A methionine, set between a glycine and an arginine on a short helix, marked the binding site on the target, a MoaD/ThiS family protein from a Rhodanobacteraceae bacterium. The binder was a 75-residue minibinder. All structures and binding changes described here came from computational prediction, and none was measured.

Target sequence: MATLTLPQGMRAVTGGASIRLPAGKPLADALRSLGETHPVLDPLLMPGGGLAAGLYLFINRVPMAWSVAASRPLAETDDVVVVQPLSGG

Starting binder: SDEEVDSLLQIIVNPDGRLRKVYEDAKRKGKSPKETLKLFAEKADSILRNDPSITKNERRVFRAVKLAHKIVKNQ

Here is the predicted structure of the unmutated complex.
């Protein structure tokens, strides 16, 4: 049971801060599978097949570049956080 | 909330001039984030109807923009 914490802007369309991710597959595939239940998430989080510009990724509190993270198999204990930096604040 | 919607707009806006210009024009005119998302959806709809040259990925994004507006409007 991996967990995805959403950036603030995505919460406007999901109504919640976190979503469960399927374990046992690469992160990119797990994120793409969210399109089945939340059709807006895949195109807005990954508009070109990679993480949207201006978003940052942490796995288990360690920052990780998308190029490395995308193919990383998710464990059931993984804590995936996508961060949108605050401007002006 | 208006803050969450503005954050959503910032995720949607990319270097492409079409939605960025809509965002900048709306900010200059003092539009709220929800009003601006509606303008994004209207522009996306126009592009989807009238521009056959957009890529498959762009089509997915513009459809998602329209859906995001519908979701936020119904909250």
């Amino acid at each position: 049971m991996a967990t995805l914490t959403l950036p603030q802007g995505m919460r406007a369309v999901t109504g919640g801060a976190s979503i469960r991710l399927p374990a046992g597959k690469p992160l990119a595939d797990a994120l793409r599978s969210l399109g089945e239940t939340h059709p807006v998430l895949d195109p807005l989080l990954m508009p070109g097949g990679g993480l949207a510009a201006g978003l940052y990724l942490f796995i288990n509190r360690v920052p990780m570049a998308w190029s490395v993270a995308a193919s990383r198999p998710l464990a059931e204990t993984d804590d995936v956080v996508v961060v949108q930096p605050l401007s002006g604040g | 909330s208006d803050e969450e919607v503005d954050s959503l707009l910032q995720i949607i806006v990319n270097p492409d001039g079409r939605l960025r210009k809509v965002y900048e024009d709306a900010k200059r005119k003092g539009k709220s984030p929800k009003e601006t998302l509606k303008l994004f959806a209207e522009k996306a709809d126009s592009i989807l109807r009238n521009d056959p040259s957009i890529t498959k990925n762009e089509r997915r994004v513009f459809r998602a923009v329209k859906l995001a507006h519908k979701i936020v409007k119904n909250q």

The methionine, M10, belonged to a helical stretch of the target running from Q8 to V13. Binder helix 1 lay along this stretch and reached L55 and Q84, while binder helix 4 covered a largely nonpolar patch from P39 to P47 that included the acidic D42. Each trial altered the incumbent, meaning the best design up to that point, and was compared with it.

## Trial 1: L8Y/R60Y

Two tyrosines went into the binder together. L8, on helix 1, had rested on target G9 and A12, while R60, on helix 4, had formed a salt bridge with D42 and leaned on P43. The pair was predicted to weaken binding greatly, and no reliable complex emerged. Crowding at position 8 and loss of the charge pair were both plausible causes, but the trial could not separate them.

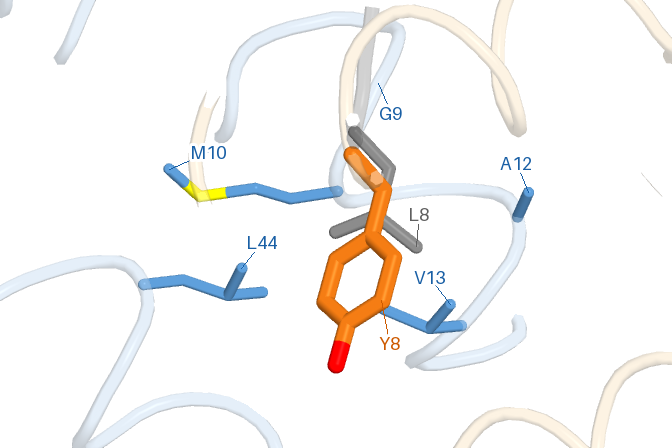
L8Y near target G9, M10 and A12, with the old side chain in gray, the new one in orange and target residues in blue. Only one of the repeated predictions is pictured each time, with dashes for its possible hydrogen bonds; the description keeps to bonds found in a majority of the models.

## Trial 2: L8K

Lysine alone replaced the binder leucine that lay against target G9 and A12. This was computed to be strongly unfavorable, and the binder's placement became uncertain. Glycine and alanine offer a close, nonpolar surface with nothing to balance a charge, which probably made it a poor home for lysine.

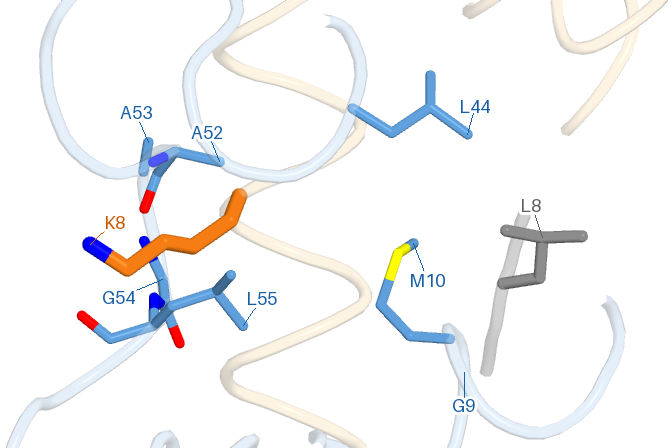
L8K, overlaid on the incumbent's pose, with target G9, M10, L44 and L55.

## Trial 3: N57D

Binder N57, on helix 4, only grazed the target loop at P47 and G48. Changing it to aspartate left predicted binding about the same. D57 settled against G48 but found no charged partner, so the substitution seemed to offer little, and the starting design remained the incumbent.

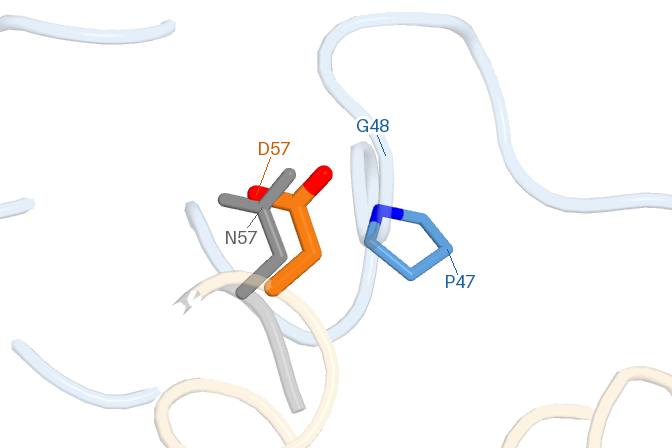
N57D beside target P47 and G48.

## Trial 4: E4Q

This substitution removed the charge from binder E4, which lay against target A12 near the start of helix 1. The computed effect was essentially neutral. Q4 kept that contact and also touched Q8, suggesting that the glutamate's charge mattered little in this arrangement. Glutamine was not retained.

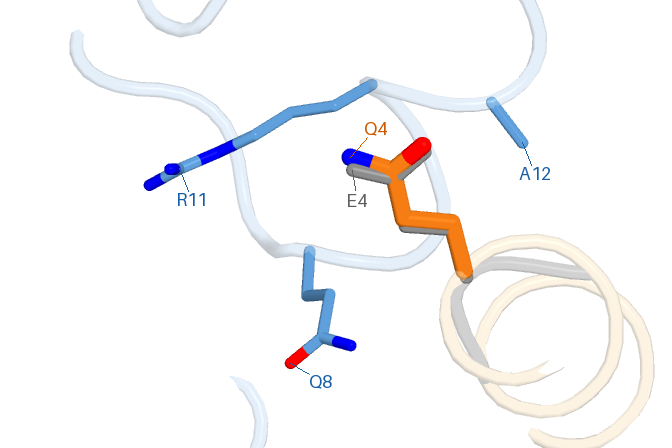
E4Q with target Q8, R11 and A12.

## Trial 5: I11L

Binder I11 sat in the middle of the interface, touching target P7, G9, M10, L55 and Q84. With leucine in its place, no appreciable change in binding was predicted. L11 held only M10 and L55, while binder N57 moved against P47. Those nonpolar contacts were apparently enough to match isoleucine, which stayed in the incumbent.

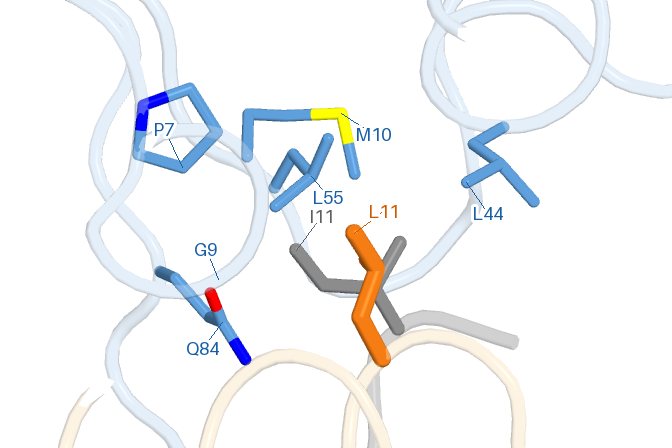
I11L among target P7, G9, M10, L55 and Q84.

## Trial 6: L8Y/L67I

Tyrosine again replaced binder L8, over target G9 and A12, this time alongside isoleucine for L67, which had covered P39 and V40 from helix 4. The combination was computed to be highly unfavorable and gave no dependable binding geometry. Suspicion fell on the tyrosine, shared with trial 1, though a contribution from L67I could not be excluded.

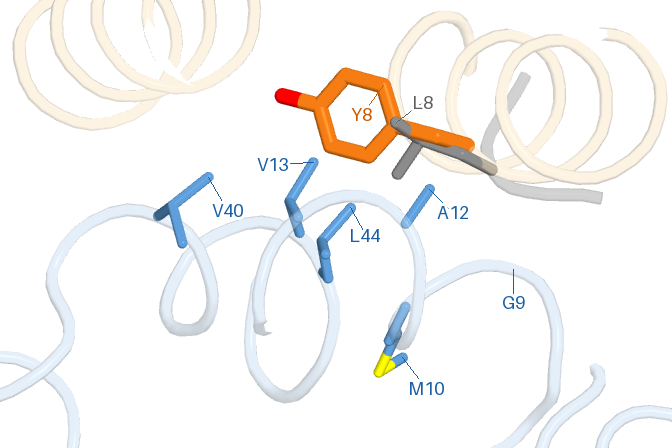
L8Y with target G9, A12, V13 and V40.

## Trial 7: R60F

Phenylalanine took the place of binder R60, the partner of target D42 and neighbor of P43. Predicted binding weakened sharply, and the complex could no longer be modelled with confidence. An aromatic ring can stack on proline but cannot form a salt bridge, so the loss of the D42 pairing was the likeliest explanation.

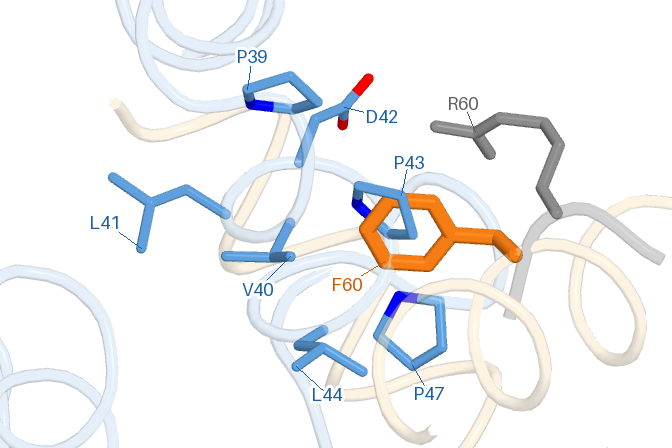
R60F, overlaid on the incumbent's pose, near target D42, P43 and P47.

## Trial 8: L8F/V61A

Binder L8, against target G9 and A12, grew to phenylalanine, while V61, against P47, shrank to alanine. Together they were predicted to weaken binding severely, leaving no trustworthy pose. The ring may have been too bulky so close to the target helix, and alanine may have left P47 uncovered. Neither effect was isolated.

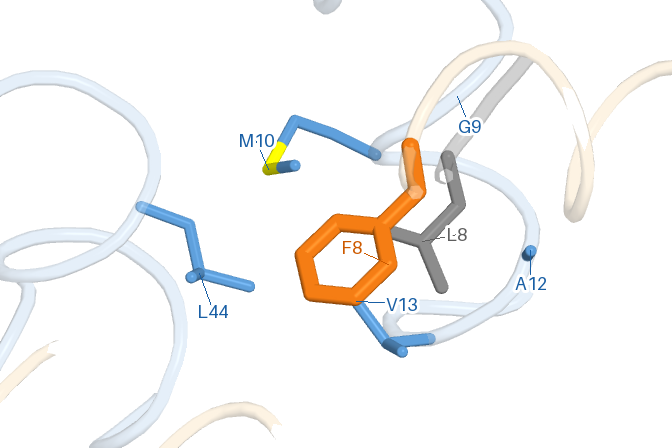
L8F, overlaid on the incumbent's pose, with target G9, M10, A12 and V13.

## Trial 9: A64V

On binder helix 4, A64 nestled against target P43 and L44. Valine there was computed to be unfavorable, and the docking was uncertain. Since valine is also nonpolar, the probable difficulty was shape: a branched side chain could hold the helix away from a surface that alanine let it approach closely.

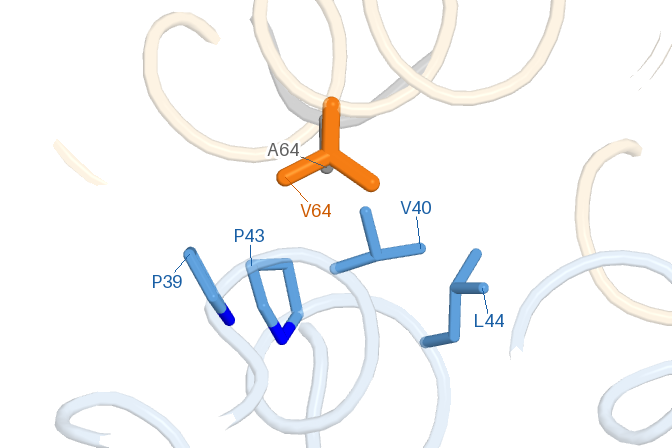
A64V facing target V40, P43 and L44.

## Trial 10: I71Y

Near the end of binder helix 4, I71 touched target V13. A tyrosine here was predicted to weaken binding. Y71 lay on V40 instead of V13, and binder V72 came against A12. The ring may have fitted this valine-lined surface less well than a compact aliphatic side chain, and the starting design still stood.

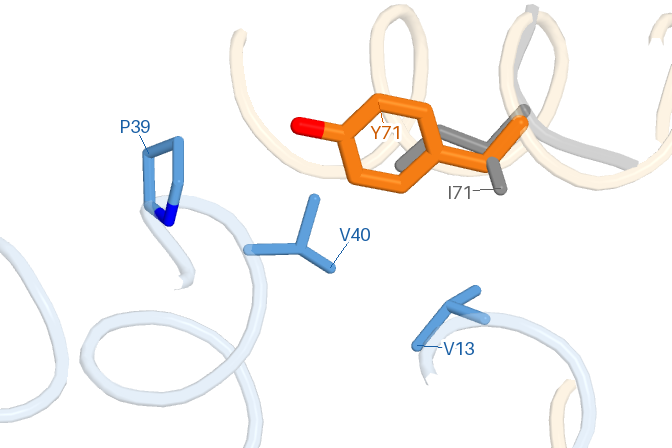
I71Y with target V13, P39 and V40.

## Trial 11: E3V

Binder E3, at the start of helix 1, barely reached target Q8. Its replacement by valine was predicted to strengthen binding, and this variant became the incumbent. V3 was equally marginal as a contact, but binder S7 gained a hydrogen bond to Q8. The benefit may therefore have been indirect, through a small adjustment of the helix.

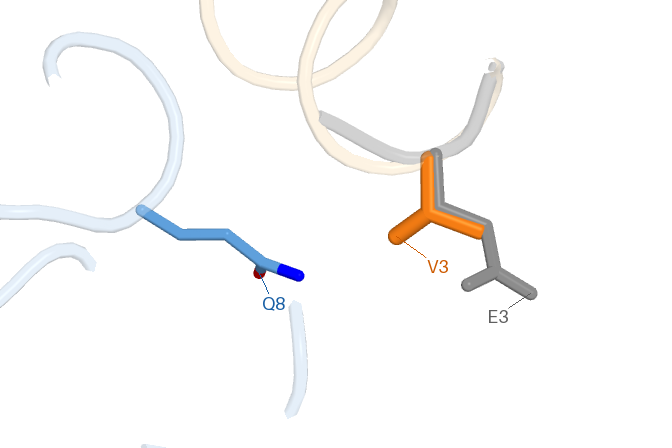
E3V next to target Q8.

## Trial 12: Q10A/I71M

On the E3V background, alanine replaced binder Q10, which brushed target Q84, and methionine replaced I71, which now touched both V13 and V40. The pair was computed to be unfavorable and was dropped. Both new residues kept their predecessors' contacts, and binder V72 again met A12. The contacts explained neither the loss nor which substitution caused it.

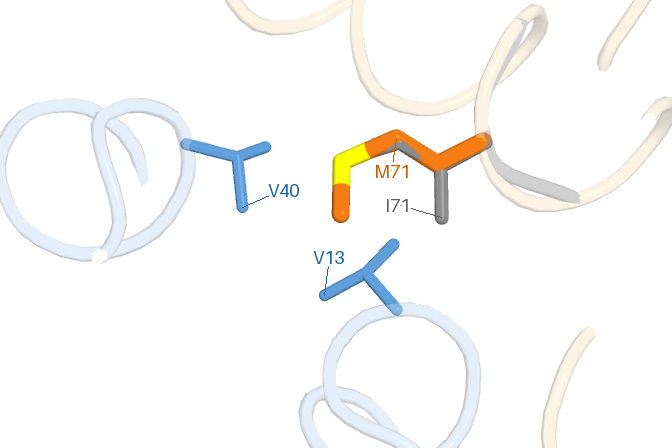
I71M with target V13 and V40.

## Trial 13: I11H

Histidine was placed at binder position 11, where isoleucine touched target P7, G9, M10, L55 and Q84. The substitution was computed to be favorable and joined E3V in the incumbent. H11 lay on M10 and L55 and hydrogen-bonded to the backbone of L44. Elsewhere, binder E4 met target R11, R60 bonded to the P47 backbone, and I12 left L44.

Leucine had made the same M10 and L55 contacts without a predicted gain. That comparison pointed to the hydrogen bond, from a ring able both to pack and to satisfy a backbone polar group, as the likely advantage.

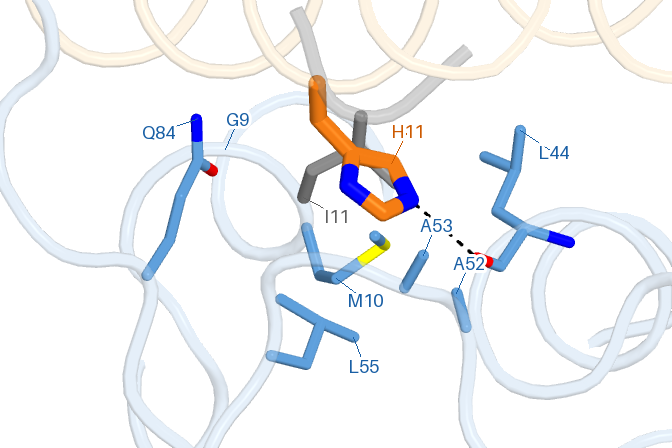
I11H among target M10, L44, L55 and Q84.

## Trial 14: A64D

Aspartate was tried in place of binder A64, the small residue against target P43 and L44. A large weakening of binding was predicted, with no convincing pose. Like valine, aspartate added bulk to an apparently tight spot. It would also have put a negative charge on a nonpolar surface near D42, which could explain its heavier penalty.

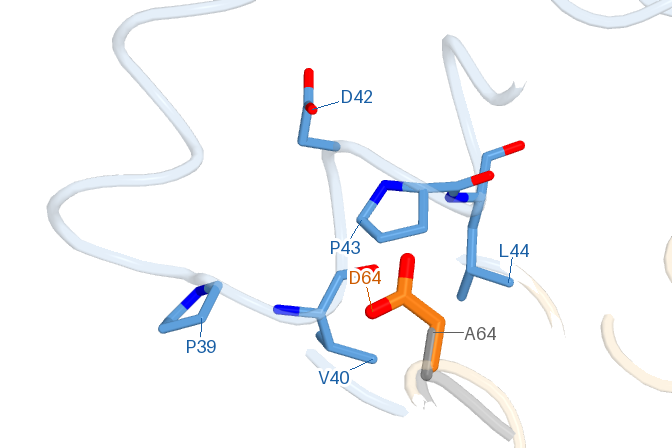
A64D, overlaid on the incumbent's pose, near target D42, P43 and L44.

## Trial 15: L67M

In the incumbent, binder L67 rested on target V40. Methionine made little difference to computed binding and was not carried forward. M67 reached P39 as well as V40, so this patch seemed to accept either flexible nonpolar side chain without rewarding the extra reach.

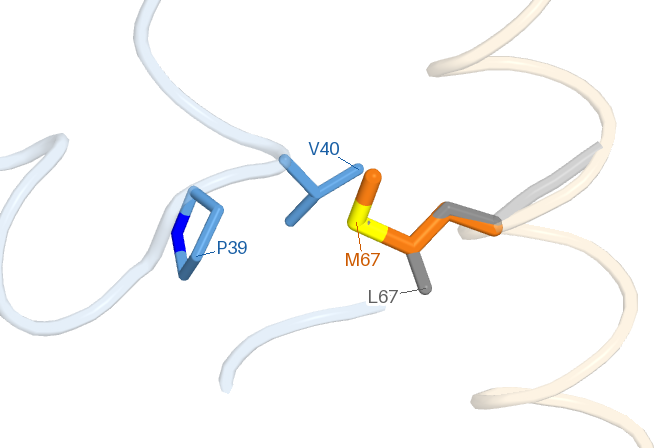
L67M against target P39 and V40.

## Trial 16: V3I

Binder V3, still only skimming target Q8, was lengthened to isoleucine. This was computed to be very unfavorable, and the binding mode was no longer well defined. The contacts did not account for so large a response to one added carbon at the interface edge. It also argued against reading E3V as a general preference for hydrophobic residues there.

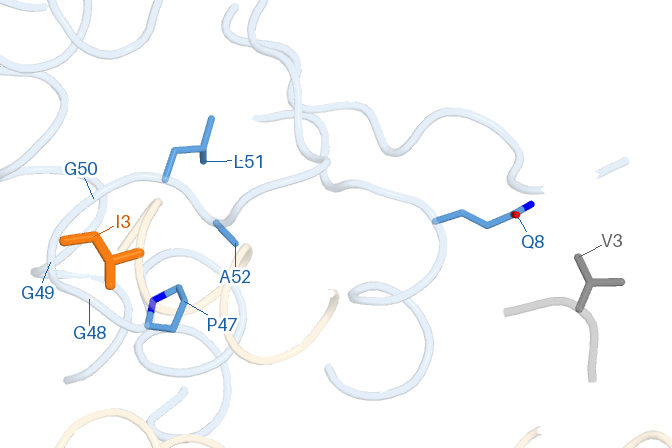
V3I, overlaid on the incumbent's pose, with target Q8 and the segment from P47 to A52.

## Trial 17: E4D/P15I

Both substitutions fell on binder helix 1, where E4 lay against target R11 and A12, and P15 had no consistent target contact. The pair was predicted to strengthen binding greatly and was adopted into the incumbent. D4 hydrogen-bonded to Q8 and stayed on A12, while I15 made new nonpolar contacts with L44 and P47. The hydrogen bonds from binder S7 to Q8 and from R60 to the P47 backbone disappeared.

The shorter acid may have been better placed for Q8. Isoleucine covered additional hydrophobic surface and, unlike proline, supplied a backbone NH that could steady the helix. Either or both could have produced the gain.

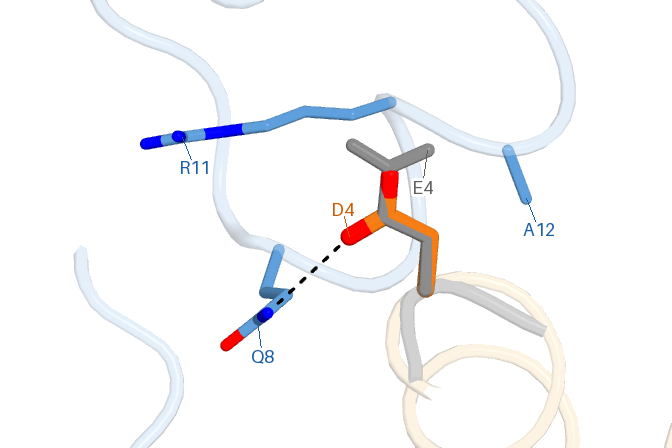
E4D with target Q8, R11 and A12.

## Trial 18: Q10R

Arginine replaced binder Q10, which had only glancing contact with target Q84 and S87. Predicted binding was practically unchanged, so the incumbent stayed. R10 skirted Q84, P85 and L86 without engaging them, as might be expected of a side chain at the rim with no acidic partner.

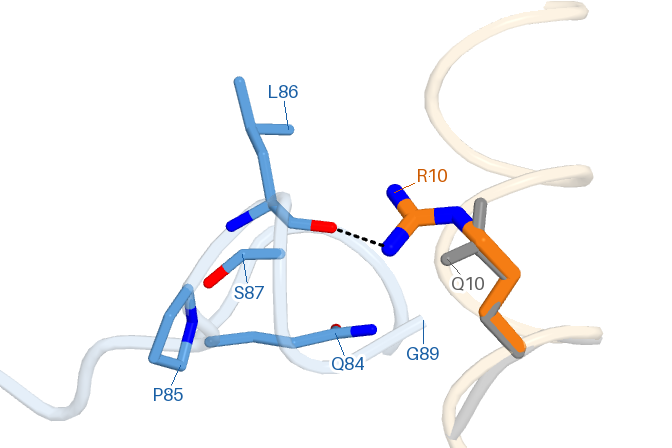
Q10R alongside target Q84, P85, L86 and S87.

## What the predictions favored

The best design overall was that of trial 17, carrying E3V/E4D/I11H/P15I. Its interface was modelled with confidence, and it was predicted to bind far more strongly than the starting design.

Final binder: SDVDVDSLLQHIVNIDGRLRKVYEDAKRKGKSPKETLKLFAEKADSILRNDPSITKNERRVFRAVKLAHKIVKNQ

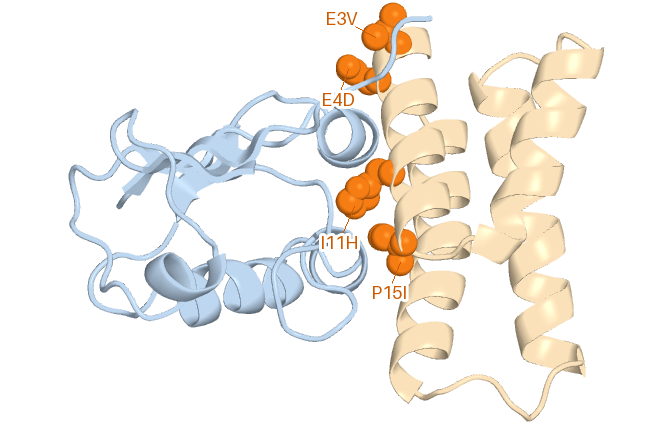
The final complex, with the target in pale blue, the binder in pale orange and the side chains that differ from the start as orange spheres.

On binder helix 1, the predictions favored leucine at position 8, over target G9 and A12, and histidine at 11, lying on M10 and L55 while bonding to the L44 backbone. Aspartate at 4, bonded to Q8, and isoleucine at 15, covering L44 and P47, were favored as a pair. Valine was preferred at 3, for unclear reasons. Binder S7 and N14 added hydrogen bonds at target Q84 and A53, though neither was varied.

On helix 4, they favored arginine at 60 to pair with target D42, despite the like charge of R32 nearby, and a small alanine at 64 against P43 and L44. Aliphatic side chains covered the rest: valine at 61 on P47, leucine or methionine at 67 on P39 and V40, and isoleucine at 71 on V13 and V40. The substitutions tried alone at rim positions 10 and 57 mattered little.

The predictions argued against lysine at binder position 8, an aromatic in place of R60, added bulk or charge at 64, tyrosine at 71 and isoleucine at 3. Aromatics at 8 also looked risky, although they were only tried in combination. Overall, the computed preference was for closely fitted nonpolar side chains, with polar groups placed where the target offered a specific partner.